# Fitting an antibody to ribosomal protein uS8

On small ribosomal subunit protein uS8, this antibody Fv covers a polar loop rich in asparagine and glutamine, together with the helical surfaces beside it. All effects described here come from predicted structures and computed assessments of their interfaces, and none has been confirmed by experiment.

The target: MITDPIANVVCQINNAIRVKQKEATFYSSKVIKSILQIFEDEGYIEGFVHKTSETGISVATVFFKYKDGVSAIRGIKRVSKPGYRVYCKAKNLPIVMNGMGTAIISTNQNVMGEKESRKLNLGGEVLLHIW

The starting antibody: VH: EVQLVQSGPELKKPGASVKVSCKASGYDFTDSNMNWVRQAPGQGLEWMGWINPGTGETTYADDFKGRFVFSLDTSVSTAYLQISSLKAEDTAVYYCERRSDFDNWGQGTLVTVSS VL: DIQVTQSPSSLSASVGDRVTITCITSTDVIVGLNWYQQKPGKVPKLLISGADKLQPGVPSRFSGSGSGTDFTLTISSLQPEDVATYYCLQNFHPLSTFGQGTKVEIK

Here is the predicted structure of the unmutated complex.
């Protein structure tokens, strides 16, 4: 049983880019689909495919972006965890790599990057950093 | 208790200007964006945009770029909507809305534009 | 600009009926969709944020679902006090758009 599905995705992505895989497949969810959509929109991945089986199990395949053998994802880190949740107010939103990276925030309005969350003056749970 | 208290109804002629106020209390005024929403008589809600009281940044929906200006006086925790060159089609109730972890609405201000 | 199509524009149902209202967005808004209730002569009230997050004090007969482009508000058992116009709002940064509204009446 996966107790932190987001941490599993972070681990799978880290492992895949370390060995320069073209794609990775892992269990997904609505939250993970939302995170992957932001990764695509921010240019960290080429894209992804999300499928849900007739039993309700969701799987995602991510297609990684490389240039000259270097991943568009330089790093990815789980922040909020089931055993230790991390929340922040809009005024305390994290800045990843001096603005060169992205924190993914789960607000009460939507899941978004920290720049968008700051503009909307919304806080929330800090799911992960990517850079 | 959070309250947003708006200024009273306005009756104006075409070509005039109006300034609607929205006074906030019960929270730190700079911690939430203030949205403005229009509702013409018998019509639906239209989102006009927001102003960030911490930064002064504004965003306007396309239909509200130009004659509609959001502003603030943070010393009295008040947001303003100014409409210039009023047209008959501007006749509507104008709401302020605090959008945060909680949602708060002003009581609405009826602006009537009539010859 | 993201277009929002809300349906139906009106409906009439009996007390106890299950009522479903839909909103479809022109582009993927992730879960950025809110539902509001406006009773006759009253200011609007947020019922549901982030597609499915029920607001404090809102009766549990209200629920929201959906993600991406297709969203649904459900009233599991319509009550007389639920007579109102319901609006969805897409809230994908930086712009928002209300649906045109759904008027719910008791027949």
């Amino acid at each position: 049983m996966i107790t932190d599905p987001i941490a599993n995705v972070v681990c799978q992505i880290n492992n895949a880019i370390r060995v320069k895989q073209k794609e990775a497949t892992f269990y997904s969810s609505k939250v993970i689909k939302s995170i992957l959509q932001i990764f695509e929109d921010e240019g960290y991945i080429e894209g992804f495919v999300h499928k849900t089986s007739e039993t309700g199990i969701s799987v995602a395949t991510v297609f990684f972006k490389y240039k000259d053998g270097v991943s568009a994802i330089r790093g990815i880190k789980r922040v909020s965890k089931p055993g230790y949740r991390v929340y922040c107010k809009a005024k305390n939103l994290p800045i990843v790599m001096n603005g060169m990276g992205t924190a993914i925030i789960s607000t009460n309005q939507n899941v978004m990057g920290e720049k968008e969350s700051r503009k909307l003056n919304l806080g929330g749970e800090v799911l992960l950093h990517i850079w | 208790e959070v309250q947003l208290v708006q200024s009273g109804p306005e009756l104006k002629k075409p070509g005039a200007s109006v300034k609607v106020s929205c006074k906030a209390s019960g929270y730190d005024f700079t911690d939430s964006n203030m949205n403005w929403v229009r509702q013409a008589p018998g019509q639906g809600l239209e989102w006009m945009g927001w102003i960030n009281p911490g930064t002064g940044e504004t965003t306007y929906a396309d239909d509200f770029k130009g004659r509609f200006v959001f502003s603030l006086d943070t010393s009295v925790s008040t947001a303003y909507l100014q409409i210039s060159s009023l047209k008959a089609e501007d006749t509507a109730v104008y709401y302020c809305e605090r959008r945060s972890d909680f949602d708060n609405w002003g009581q609405g201000t009826l602006v009537t534009v009539s010859s | 600009d993201i277009q929002v199509t809300q349906s139906p524009s009106s409906l009439s149902a009996s007390v106890g009926d299950r009522v479903t209202i839909t909103c479809i967005t022109s582009t993927d808004v992730i879960v950025g969709l809110n539902w509001y209730q406006q009773k006759p002569g009253k200011v609007p009230k947020l019922l549901i944020s982030g597609a499915d997050k029920l607001q404090p004090g809102v009766p549990s007969r209200f629920s929201g679902s959906g993600s991406g482009t297709d969203f649904t508000l459900t009233i599991s058992s319509l009550q007389p006090e639920d007579v109102a116009t319901y609006y969805c709002l897409q809230n994908f940064h930086p712009l928002s758009t209300f649906g045109q509204g759904t008027k719910v009446e008791i027949k």

Numbering runs sequentially along each chain. Every mutant is built on, and compared with, the best design so far, the incumbent.

## Around the target's Asn108–Asn110 loop

What does heavy-chain Asp101→Ala + light-chain Asp28→Ile + light-chain Asn34→Gly do? Asp101 hydrogen-bonds through its backbone to target Asn108, Asp28 grazes target Gln37, and Asn34 hydrogen-bonds to target Gln109. Computed binding drops sharply. The mutant has no reliable pose, and blame cannot be divided among the three polar side chains removed.

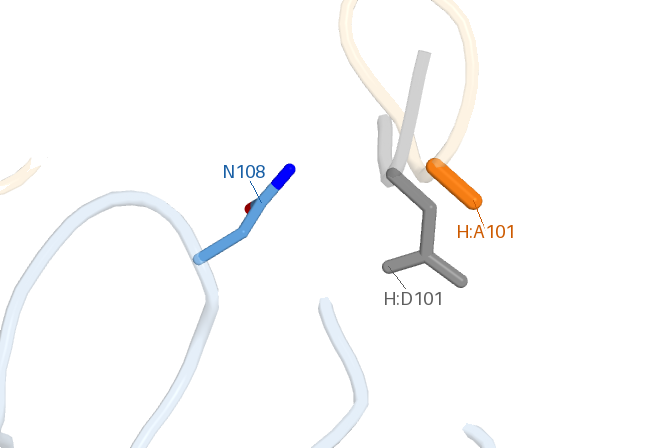
Heavy-chain Asp101→Ala near target Asn108, overlaid on the incumbent's pose, with the old side chain gray, the new orange and the target blue. The close-ups each come from a single predicted structure, whose polar contacts are dashed; the discussion ignores those that don't recur across predictions.

Is there room for light-chain Ser49→Arg? This framework serine hydrogen-bonds to the backbone of target Asn108. The mutant falls far behind in the prediction, with no dependable placement. Arginine is probably too long for a spot where a small hydroxyl reaches the target's main chain.

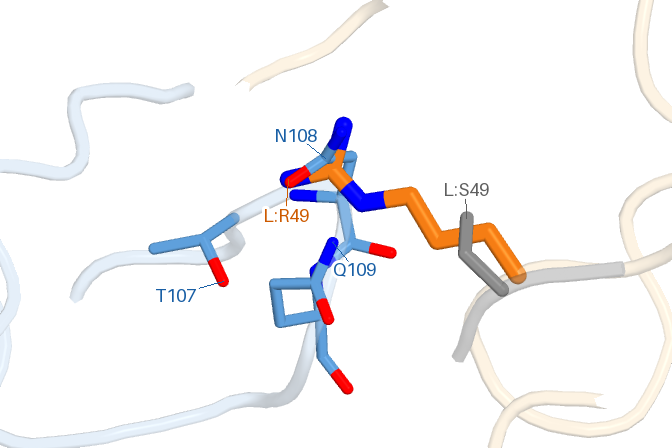
Light-chain Ser49→Arg, overlaid on the incumbent's pose beside target Thr107, Asn108 and Gln109.

How does light-chain Val31→Ile + Asn91→Leu fare? Val31 rests against target Asn110 and bonds to it through the backbone, while Asn91 hydrogen-bonds to target Gln109. Computed binding goes far down, and the pose is uncertain. Added bulk or a lost hydrogen bond could be responsible.

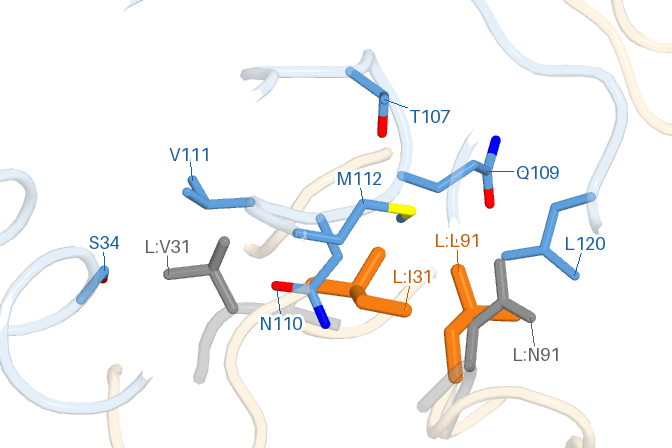
Light-chain Val31→Ile + Asn91→Leu, overlaid on the incumbent's pose near target Gln109 and Asn110.

What about heavy-chain Ser100→Asp + light-chain Gly32→Ala? Both original residues make backbone hydrogen bonds, Ser100 to target Asn108 and Gly32 to target Asn110. The pair comes out well behind in the prediction, without a convincing pose. Where backbones approach the target this closely, larger side chains may not fit.

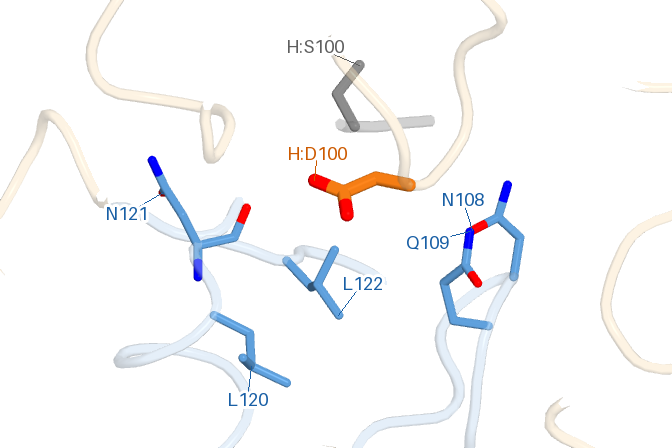
Heavy-chain Ser100→Asp with target Asn108, Gln109 and Leu120.

## The heavy-chain H1 and H3 loops

Can the interface take heavy-chain Asn33→Tyr + heavy-chain Phe102→Gln + light-chain Gly32→Ser? Asn33 lies against target Leu120 and Asn121, hydrogen-bonding to the latter and to the backbone of target Lys119. Phe102 brushes target Asn108, and Gly32 has its backbone bond to target Asn110. Computed binding falls steeply, and no trustworthy pose emerges. Tyrosine could hardly reproduce asparagine's compact bonding, though replacing Gly32 is again a suspect.

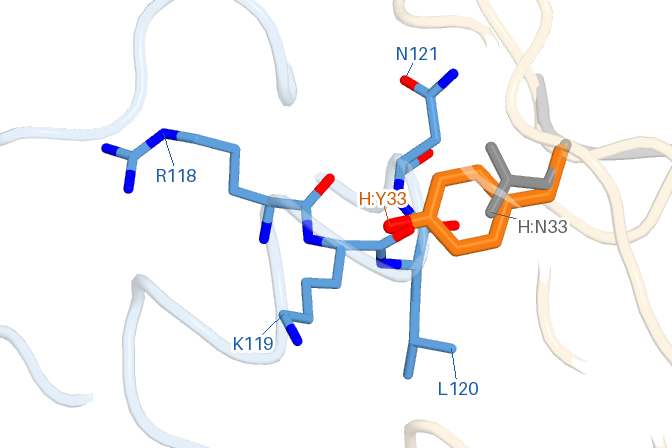
Heavy-chain Asn33→Tyr, overlaid on the incumbent's pose near target Lys119, Leu120 and Asn121.

What happens with heavy-chain Arg99→Phe alone? The arginine leans on target Gln109. This mutant lands far behind in the prediction. It cannot be placed with confidence, so no contacts explain why the ring fails in this setting.

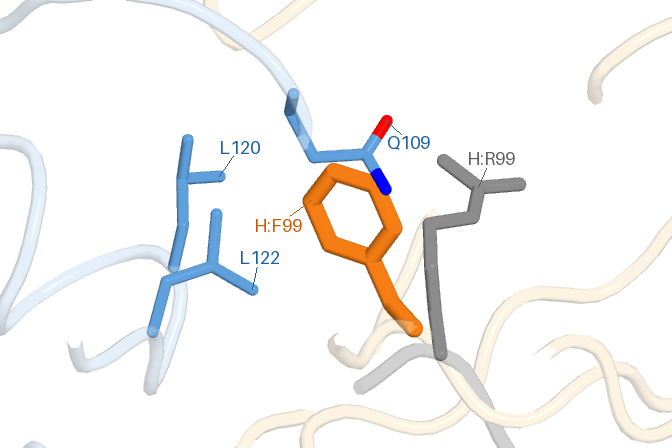
Heavy-chain Arg99→Phe with target Gln109, Leu120 and Leu122.

## The side chains facing target Gln109 and Leu120

Where does light-chain Asn34→Ser + His93→Lys lead? Asn34 hydrogen-bonds to target Gln109, and His93 sits against target Glu116 and Leu120. Computed binding goes up, and the mutant becomes the incumbent. Ser34 has no steady contact, while Lys93 lies along Glu116, where a positive charge plausibly suits. Elsewhere, light-chain Asp52 gains a salt bridge to target Lys30, and light-chain Gly50 loses its backbone bond to target Asn108. The antibody may be settling differently, but neither substitution can claim sole credit.

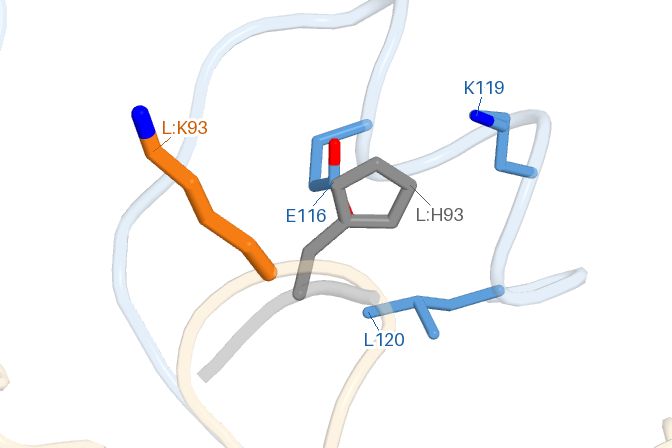
Light-chain His93→Lys with target Glu116, Lys119 and Leu120.

What comes of heavy-chain Ser100→Gly + light-chain Val31→Asn + light-chain Asn91→Leu? In the incumbent, Ser100's backbone bonds to target Gln109, as does Asn91. Val31 touches target Lys30 and Asn110, with a backbone bond to the latter. The trio comes out ahead in the prediction and is carried forward. Gly100 bonds to target Asn108, Asn31 keeps the Asn110 bond, and Leu91 rests on Gln109. Glycine may ease the loop's approach, and asparagine may suit the polar surroundings. Leucine at 91, part of an earlier loss, is evidently acceptable in this company.

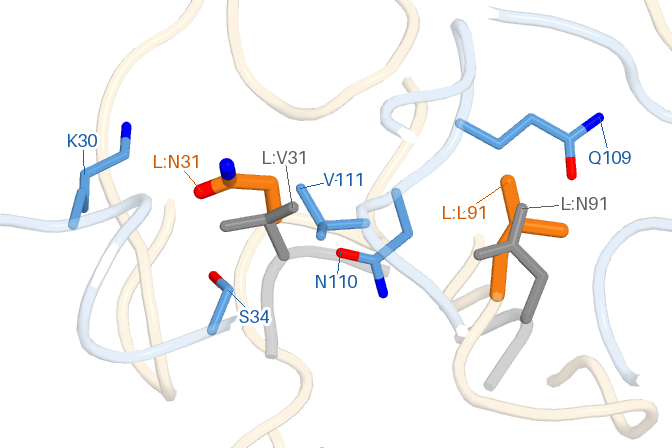
Light-chain Val31→Asn + Asn91→Leu with target Lys30, Ser34, Gln109 and Asn110.

How does heavy-chain Arg99→Phe behave in this background? The arginine now only skims target Gln109 and Leu120. Computed binding rises, making this the new incumbent. Phe99 presses against Gln109, and heavy-chain Gly100 adds a backbone bond to it. Light-chain Leu91 reaches Leu120, and heavy-chain Asp31 forms a salt bridge with target Lys91. The same substitution failed earlier, so the intervening changes have probably created a setting that accommodates the ring.

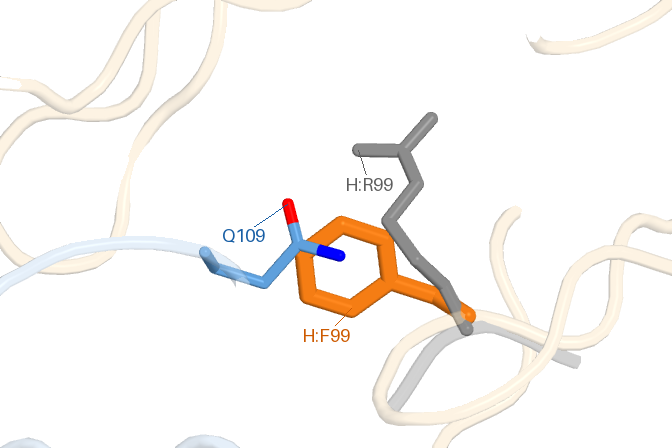
Heavy-chain Arg99→Phe with target Gln109.

What follows from heavy-chain Gly100→Ser + light-chain Asn31→Trp + light-chain Ser34→Asn? Gly100's backbone bonds to target Asn108 and Gln109. Asn31 hydrogen-bonds to target Ser34 and, through its backbone, to target Asn110, while light-chain Ser34 hardly meets Gln109. The prediction puts this mutant far behind, with no credible pose. Tryptophan may crowd the loop, but the two reversions could also clash with the residues adopted since.

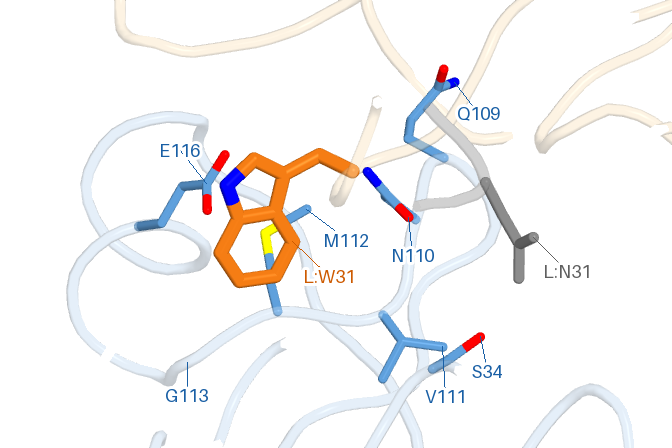
Light-chain Asn31→Trp, overlaid on the incumbent's pose near target Ser34, Asn110 and Glu116.

And light-chain Asn31→Ile + Leu91→Phe? Asn31 holds target Ser34 and Asn110, and Leu91 lies against target Leu120. Computed binding goes down heavily. Ile31 makes neither hydrogen bond, although Phe91 contacts both Gln109 and Leu120. Light-chain Asp28 gains a salt bridge to target Lys33, but heavy-chain Asp101 and light-chain Lys53 lose hold of target Asn108. Both mutants with Ile31 fare badly, suggesting a poor fit there, though it is never tested alone.

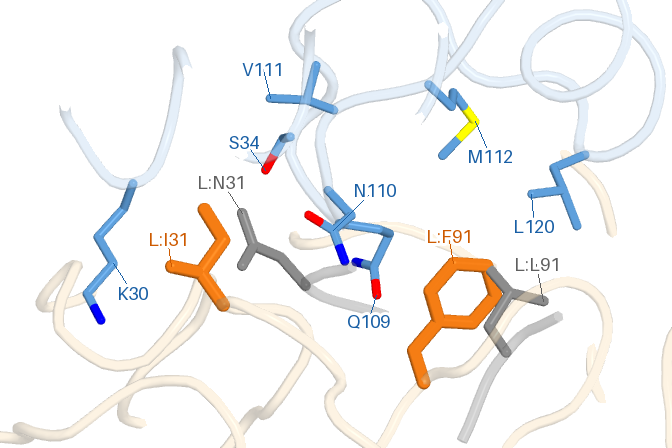
Light-chain Asn31→Ile + Leu91→Phe with target Ser34, Gln109, Asn110 and Leu120.

## The rim of the interface

What is the effect of heavy-chain Asp31→Glu + heavy-chain Asn33→Thr + light-chain Asp52→Glu? The aspartates form salt bridges with target Lys91 and Lys30 respectively, and Asn33 engages target Lys119, Leu120 and Asn121. The mutant comes out behind in the prediction. Both bridges survive, and heavy-chain Asn52 gains a hydrogen bond to Asn121. Thr33, however, offers just a bond to Leu120's backbone, so the loss of asparagine's network is the likeliest cost.

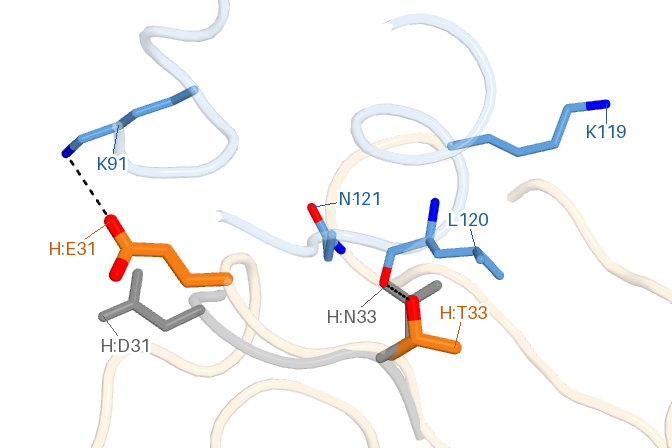
Heavy-chain Asn33→Thr + Asp31→Glu with target Lys91, Lys119, Leu120 and Asn121.

How does heavy-chain Ser32→Arg + light-chain Asp52→Glu compare? Ser32 scarcely reaches target Asn121, and Asp52 pairs with target Lys30. Computed binding declines sharply. Glu52 keeps the bridge, and Arg32 remains marginal. Heavy-chain Phe99 and Asp101 gain packing, but heavy-chain Asn52 and Glu57 let go of target Lys119. Arginine may be shifting the heavy chain, though Glu52, present in both of these losses, is not cleared.

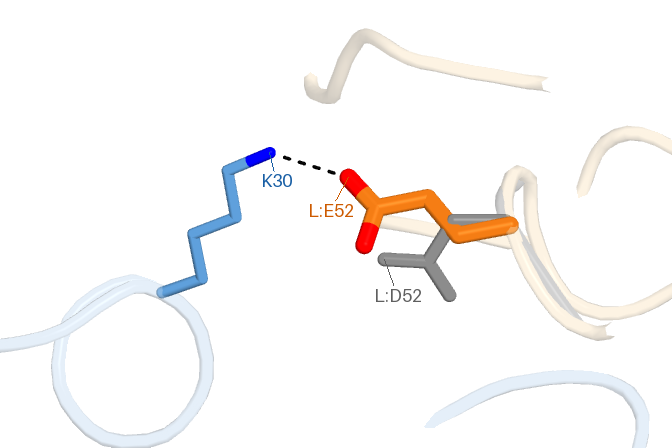
Light-chain Asp52→Glu with target Lys30.

What does light-chain Val29→Thr + Lys93→His bring? Val29's backbone bonds to target Asn110, and Lys93 lightly touches target Asp41 and Glu116. The mutant trails far behind in the prediction. Thr29 loses the bond, while His93 contacts target Glu116, Lys119 and Leu120. New polar links appear elsewhere, including one from light-chain Ile30 to Asn110, but heavy-chain Asn33 and Trp50 both leave Leu120, and Trp50 also leaves Lys119. The new contacts apparently cannot replace that packing.

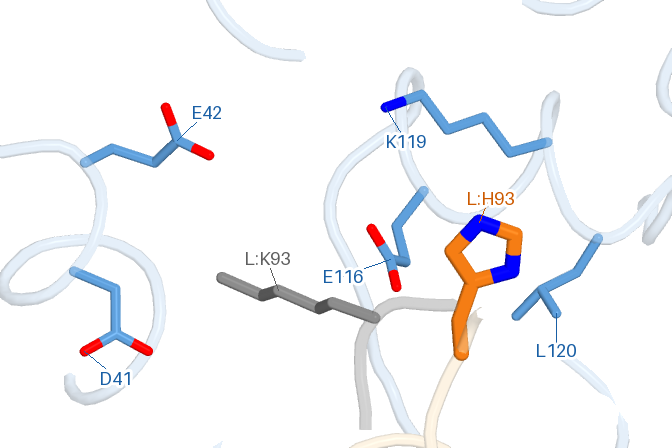
Light-chain Lys93→His with target Asp41, Glu116, Lys119 and Leu120.

## The whole interface

The best design carries heavy-chain Arg99→Phe + Ser100→Gly and light-chain Val31→Asn + Asn34→Ser + Asn91→Leu + His93→Lys. It comes out far ahead of the start in the prediction, with a confidently modelled interface.

Its sequence: VH: EVQLVQSGPELKKPGASVKVSCKASGYDFTDSNMNWVRQAPGQGLEWMGWINPGTGETTYADDFKGRFVFSLDTSVSTAYLQISSLKAEDTAVYYCERFGDFDNWGQGTLVTVSS VL: DIQVTQSPSSLSASVGDRVTITCITSTDVINGLSWYQQKPGKVPKLLISGADKLQPGVPSRFSGSGSGTDFTLTISSLQPEDVATYYCLQLFKPLSTFGQGTKVEIK

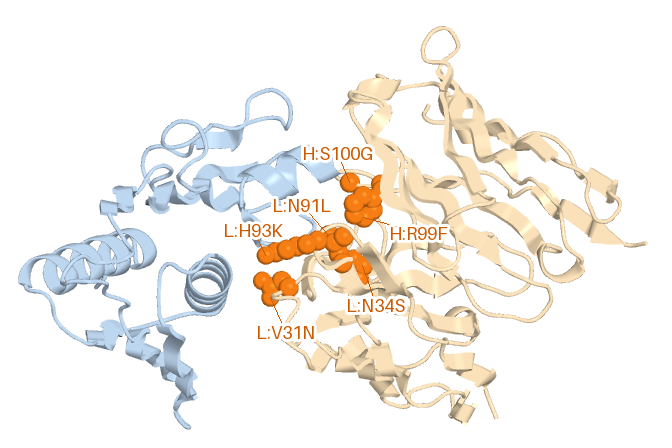
The final complex, with the target pale blue, the antibody pale orange and the side chains that differ from the start as orange spheres.

The predictions favor a close, backbone-led grip on target Asn108–Asn110, made by heavy-chain Gly100 and Asp101 and light-chain Val29, Asn31 and Gly32. Light-chain positions 31 and 49 seem to need compact hydrogen-bonding side chains. Heavy-chain Phe99 and light-chain Leu91 supply nonpolar cover for target Gln109 and Leu120, alongside a small serine at light-chain 34, although the ring helps only after its surroundings change.

On the target's Lys119–Asn121 stretch, the models favor keeping heavy-chain Asn33 and Asn52 for hydrogen bonds, Trp50 for packing and Glu57 for charge pairing. At the rim, heavy-chain Asp31 and light-chain Asp52 meet target lysines, and light-chain Lys93 sits near acidic residues. The predictions argue against bulk at light-chain 31, 32 and 49, and against trading the hold on target Asn108, Lys119 or Leu120 for new contacts elsewhere.